The target is DOPA 4,5-dioxygenase from Saccharomycetales.

Target sequence: MTSSSTSQHSSFHYGIVSYDFHTYFKLNDPVQVEFAKSFKQTIENEFHNELQSPNLMRVFKTHEKQLGPHPIGYGMFESDTRSPETFLKILNYYQLNHGELSVLIHPRSNQGDLIDHTKNALWLGEKLPLLVEFLKSSVS

Starting minibinder sequence: MKEKVRRYFERLSEEDSKEELVKIAEEMYEDGLIDRYGLIYFEQIDDRELLYRKIKNHLENLLRQ

All structures here are modeled, and every binding outcome is a prediction computed from them, not a measurement.

What happens when Y41R and D46N are made together in the starting binder?

Predicted binding is weaker. In the starting design, binder Tyr41 on helix 3 rests against a largely nonpolar target patch that includes Leu67, Pro69 and Phe134, while the binder's loop residue Asp46 forms a salt bridge with target Lys65. The variant cannot be placed reliably on the target. A charge in that patch, the removal of the acid, or both could be responsible.

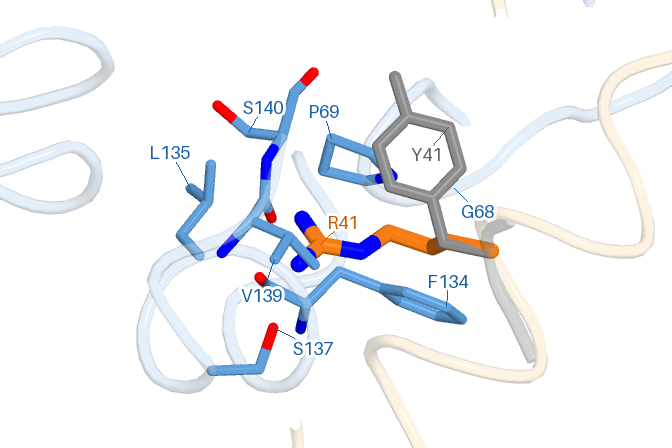
Y41R, overlaid on the earlier pose, with the old side chain in gray, the new one in orange and target residues including Gly68, Pro69 and Phe134 in blue. The close-ups each come from a single predicted structure, whose polar contacts are dashed; only those that persist from model to model count as bonds in the text.

How does the starting design respond to Q44Y?

This variant is predicted to bind worse. Binder Gln44, on helix 3, lies against target Leu67 and makes backbone-mediated hydrogen bonds with target Lys65 and Gly68. Tyrosine may be too bulky and rigid to fit beside that loop, although the modeled complex is too uncertain to show its contacts.

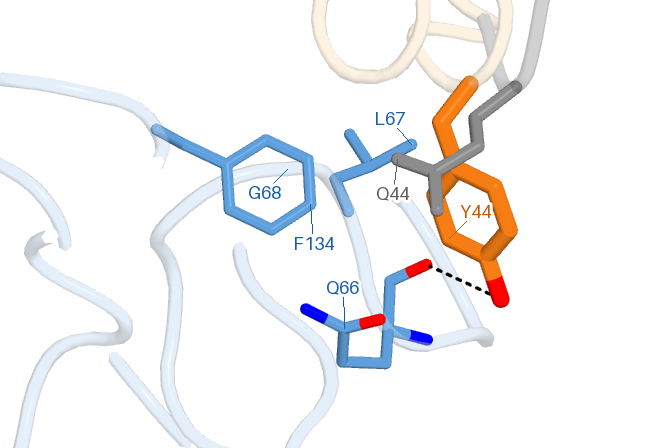
Q44Y beside target Gln66, Leu67, Gly68 and Phe134.

What does R53Y do on the binder's helix 4?

It is predicted to weaken binding, so the starting design remains the current lead. Binder Arg53 forms a salt bridge with target Glu78 and leans on target Phe60, while sitting near the like charge of target Arg58. No dependable pose emerges with tyrosine. A reasonable inference is that the positive charge is worth more here than any relief from repulsion.

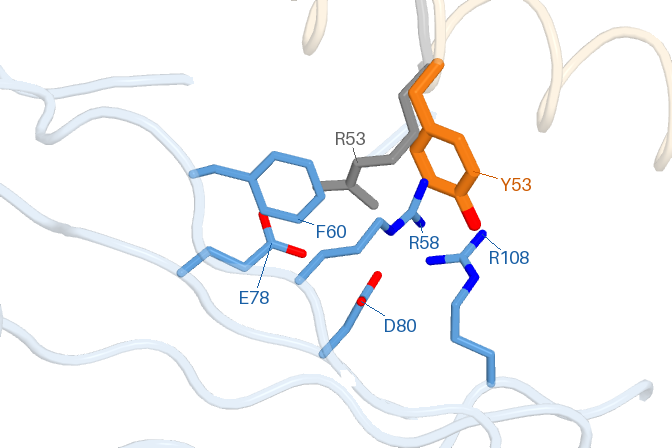
R53Y, overlaid on the earlier pose, with target Arg58, Phe60, Glu78 and Asp80.

And L50Y, one turn earlier on the same helix?

Predicted binding is much stronger, and this variant becomes the current lead. Binder Leu50 only grazes target His63, Leu67 and Glu78. Tyr50 settles against target Phe60, His63 and Glu78 and forms a hydrogen bond with Glu78. Its ring probably fills space that leucine leaves open, while its hydroxyl suits an acidic neighbor.

The binder also shifts. Its Arg53 gains a salt bridge to target Asp20 and contact with Asp80, and its Glu49 meets target Phe60, while some contacts with the target's terminal Val139 and Ser140 disappear. Part of the benefit may come from this repositioning.

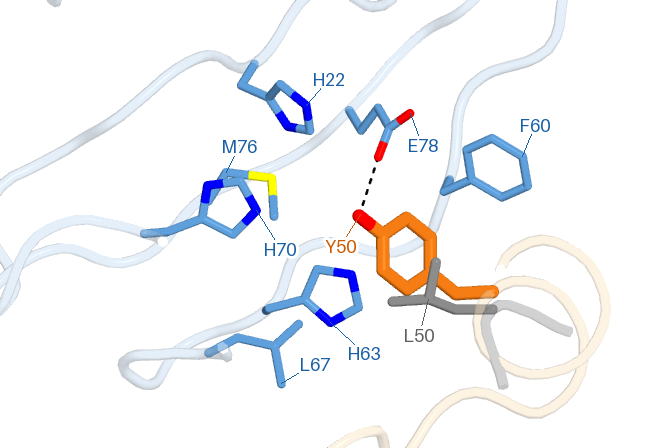
L50Y among target His22, Phe60, His63, Leu67 and Glu78.

What comes of adding R7E and N57D to the current lead?

The pair is predicted to strengthen binding, and both substitutions are carried forward. Binder position 7, on helix 1, has no persistent contact with the target as arginine or glutamate. On helix 4, binder Asn57 already touches target Arg108 and shares a backbone hydrogen bond with it. The similarly sized Asp57 keeps both interactions and adds a salt bridge. That is the likelier source of the gain, but this variant does not separate the two substitutions.

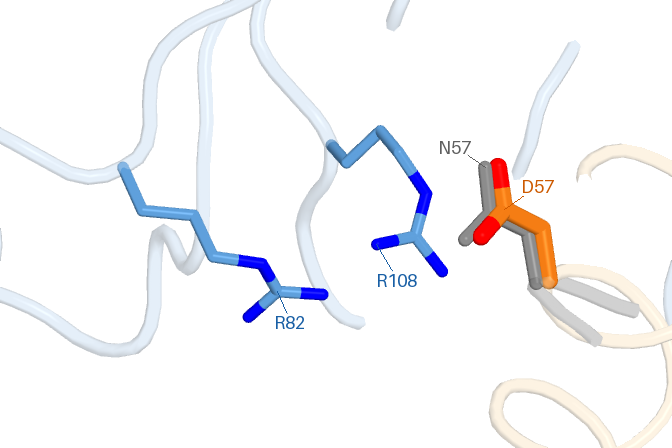
N57D with target Arg82 and Arg108.

How does the design fare with Y50V?

It is predicted to bind far worse. Binder Val50 makes no lasting contact with the target, so the tyrosine's packing against target Phe60, His63 and Glu78 is gone, along with its hydrogen bond. The binder also adopts a different pose. Valine seems too short to reach this surface, and it has no polar group to offer Glu78.

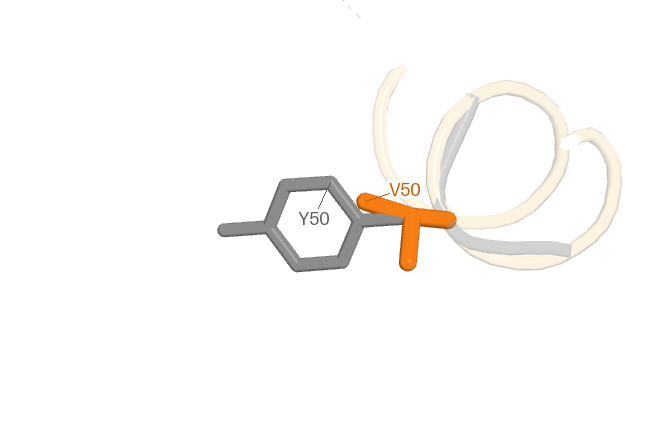
Y50V, with the old binder overlaid on the new pose and no target residue near enough to draw.

What is the effect of D57F?

Predicted binding is much weaker. Binder Phe57 merely brushes target Arg58 and Arg108, giving up the aspartate's salt bridge and backbone hydrogen bond with Arg108. The losses spread along the helix: binder Glu60 loses its salt bridges to target Arg82 and Arg108, and binder Asn61 loses its hydrogen bond to Arg108.

Binder Lys54 also ends up near the like charge of Arg108, and a new salt bridge from binder Asp47 to target Lys61 does not compensate. The large nonpolar ring appears to disrupt a whole polar network.

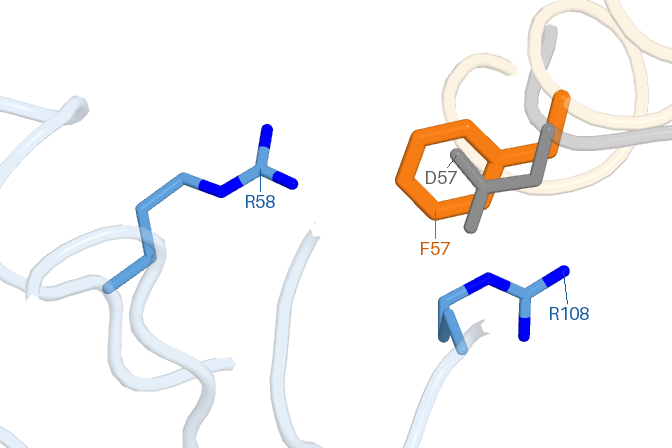
D57F near target Arg58 and Arg108.

Does E49I make a difference?

Predicted binding is about the same, and the current lead keeps its glutamate. Binder residue 49, on helix 4, lies against target Phe60 with either side chain. The carbon portion of glutamate may already supply what this contact needs, leaving little for a more hydrophobic residue to add.

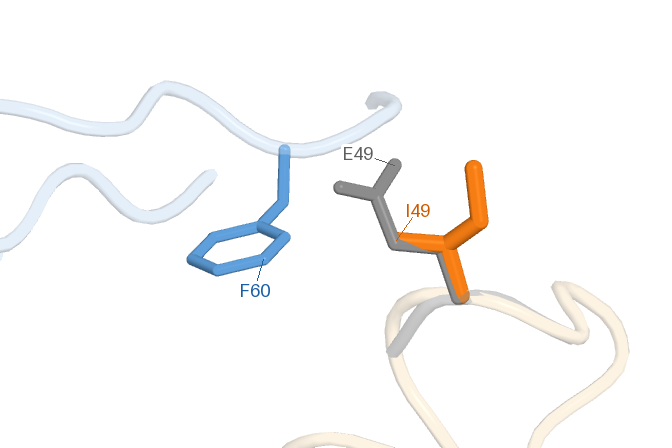
E49I next to target Phe60.

What about R53K, which exchanges one positive side chain for another?

The variant is predicted to bind better and becomes the current lead. Like the arginine, binder Lys53 forms salt bridges with target Asp20, Glu78 and Asp80, touches Phe60 and remains near Arg58. Its packing moves from Asp80 to Glu78. Farther along, binder Arg64 gains a hydrogen bond to the backbone of target Gly15 and is no longer close to the like charge of target Arg108.

Lysine's compact charged tip may fit the acidic cluster more comfortably, though such similar local contacts do not settle the reason.

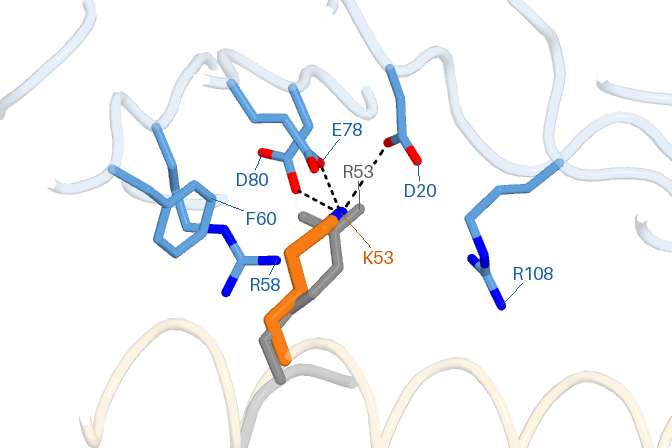
R53K among target Asp20, Arg58, Phe60, Glu78 and Asp80.

How does E30A, on the binder's helix 2, turn out?

It leaves predicted binding essentially unchanged and is not adopted. Neither glutamate nor alanine holds a contact with the target here. Binder Asp35 loses its packing against target Ser137, apparently at little cost.

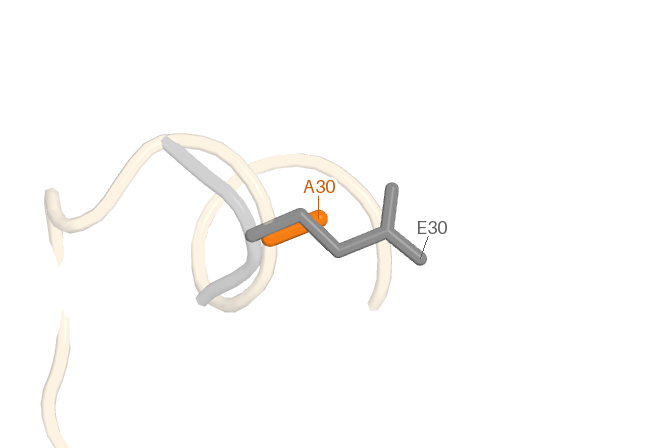
E30A, with no target residue close enough to show.

What happens when L33D is combined with D57Y?

Together they are predicted to weaken binding. Binder Leu33, in a loop, has only a glancing contact with target Val139, and Asp33 has no persistent partner. Binder Tyr57 still lies against target Arg108 but lacks the salt bridge and backbone hydrogen bond.

Elsewhere, losses include the links from binder Glu60 to target Arg82 and from binder Arg64 to target Gly15. New packing on target Leu67 and a salt bridge from binder Lys54 to target Glu78 do not make up the difference. Given D57F, the missing aspartate is a plausible cause, but L33D may contribute.

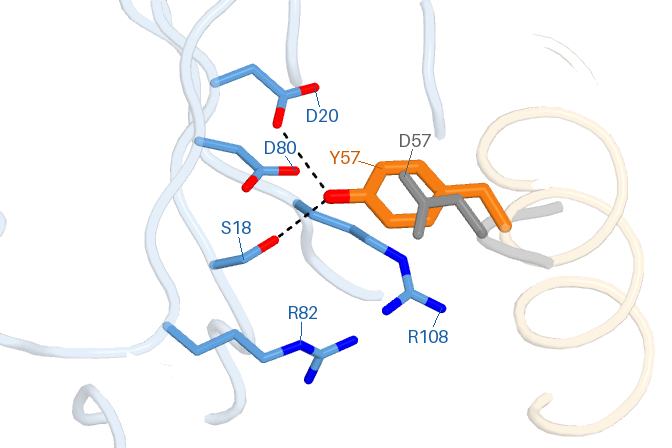
D57Y with target Asp20, Asp80, Arg82 and Arg108.

What does D35N change in the binder loop before helix 3?

Predicted binding stays level, so Asp35 is retained. The aspartate touches target Ser137 and hydrogen bonds to it. Asn35 stays against Ser137, makes a backbone-to-backbone hydrogen bond with it and also bonds to the backbone of target Lys136. Either small polar residue seems adequate, which suggests that the charge matters little here.

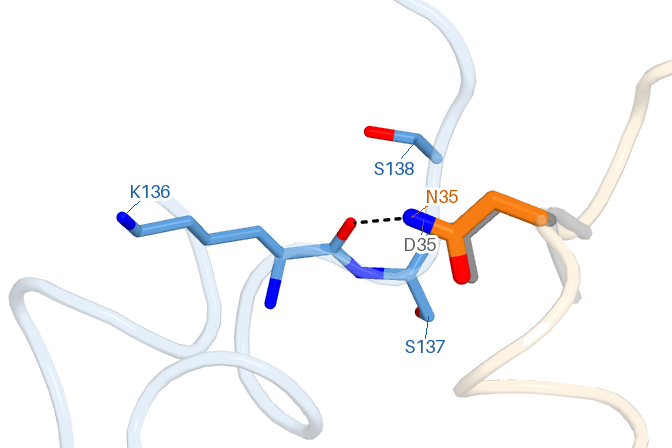
D35N alongside target Lys136, Ser137 and Ser138.

How does K56A compare with the current lead?

The two are predicted to bind about equally, and Lys56 stays. Although this binder residue is on helix 4, next to Asp57, neither lysine nor alanine engages the target consistently. Successive residues in a helix point in different directions, so immediate neighbors can have very different roles.

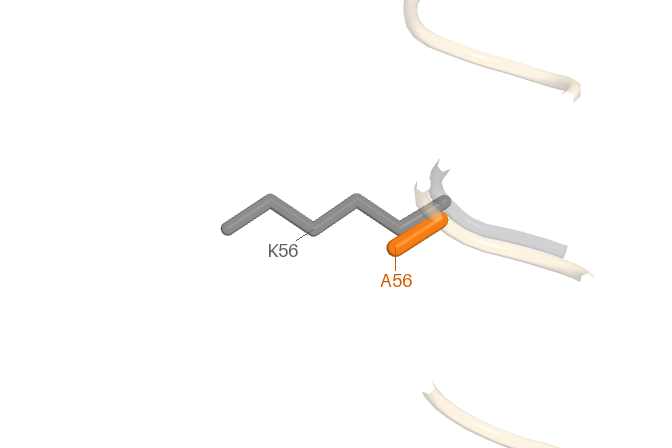
K56A, with no target residue within drawing range.

What is the result of Y50I?

This substitution is predicted to weaken binding greatly. Isoleucine replaces the binder ring that sits against target Phe60, His63 and Glu78, and its side chain cannot hydrogen bond to Glu78. The variant has no trustworthy pose from which to read new contacts. With leucine, valine and isoleucine all faring far worse than tyrosine, hydrophobicity alone seems insufficient, though these variants do not distinguish the value of the ring from that of the hydroxyl.

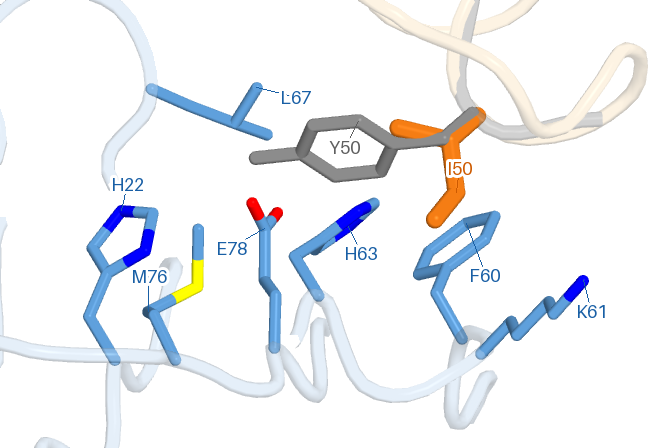
Y50I, overlaid on the earlier pose, with target Phe60, His63, Met76 and Glu78.

What do Y41L and Q44E do together on helix 3?

There is no appreciable change in predicted binding, and neither is kept. Binder Leu41 preserves contact with target Leu67 and Phe134 but loses Gly68 and Pro69. Binder Glu44 retains the hydrogen bond to the backbone of target Gly68 and loses the one with Lys65. Meanwhile, binder Ile45 and Tyr50 both come to rest against target Leu67, which may offset those losses. The two substitutions could also be masking each other's effects.

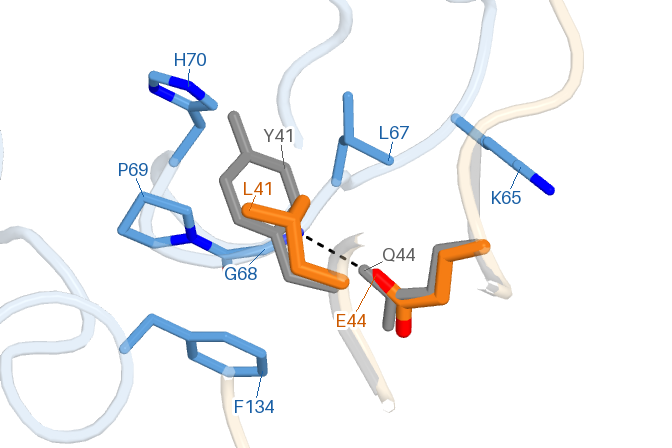
Y41L and Q44E with target Lys65, Leu67, Gly68, Pro69 and Phe134.

What follows from V22I in the binder's helix 2?

Predicted binding holds steady, and the current lead keeps Val22. Neither side chain makes sustained contact with the target, so the extra carbon presumably has little influence on the interface.

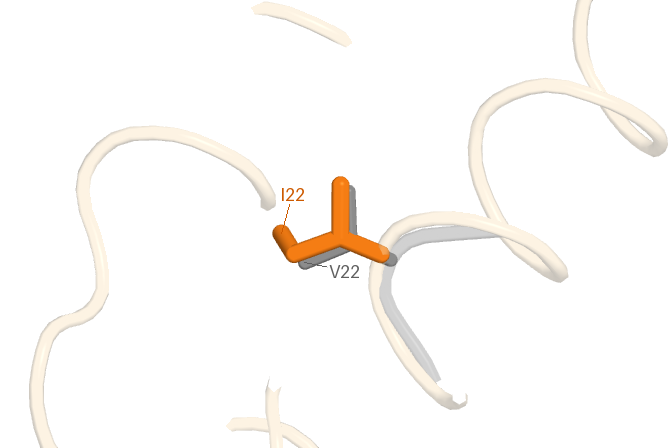
V22I, with no target residue near enough to appear.

Which design comes out best overall?

It is the variant carrying R7E, L50Y, R53K and N57D, which is predicted to bind far better than the starting design and has a confidently modeled interface.

Final sequence: MKEKVREYFERLSEEDSKEELVKIAEEMYEDGLIDRYGLIYFEQIDDREYLYKKIKDHLENLLRQ

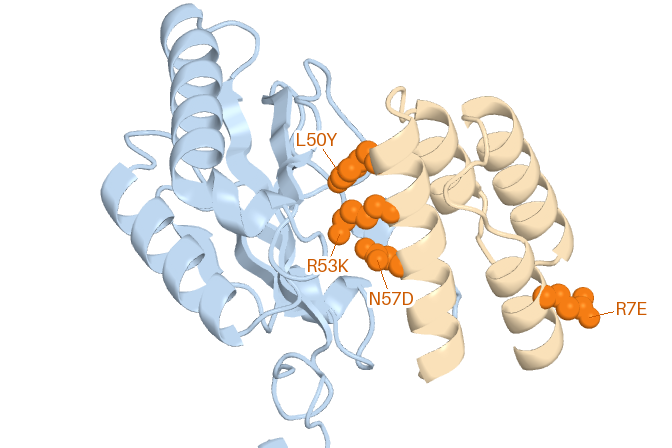
The whole final complex, with the target in pale blue, the binder in pale orange and the side chains changed by R7E, L50Y, R53K and N57D as orange spheres.

So what does this target want from a binder?

The predictions favor a helix 4 whose side chains match the neighboring patches of the target. At binder position 50 they favor tyrosine, which reaches target Phe60 and His63 and hydrogen bonds to Glu78. At position 53 they favor a positive charge facing target Asp20, Glu78 and Asp80, with lysine ahead of arginine. At position 57 they favor aspartate, which joins binder Glu60 and Asn61 around target Arg108.

Helix 3 supplies much of the remaining modeled interface. Binder Tyr37, Ile40 and Tyr41 cover target Phe134, while binder Gln44 and the nearby Asp46 hold the target loop containing Lys65 and Gly68. Leucine at 41 with glutamate at 44 is tolerated, as are the substitutions tried at binder positions 22, 30, 35, 49 and 56.

The predictions argue against aliphatic residues at 50, aromatic rings at 57, tyrosine at 44 or 53, and the combination of Y41R with D46N. Added bulk is favored where it seems to fill a gap and find a polar partner, and disfavored where it displaces an existing salt bridge or hydrogen bond.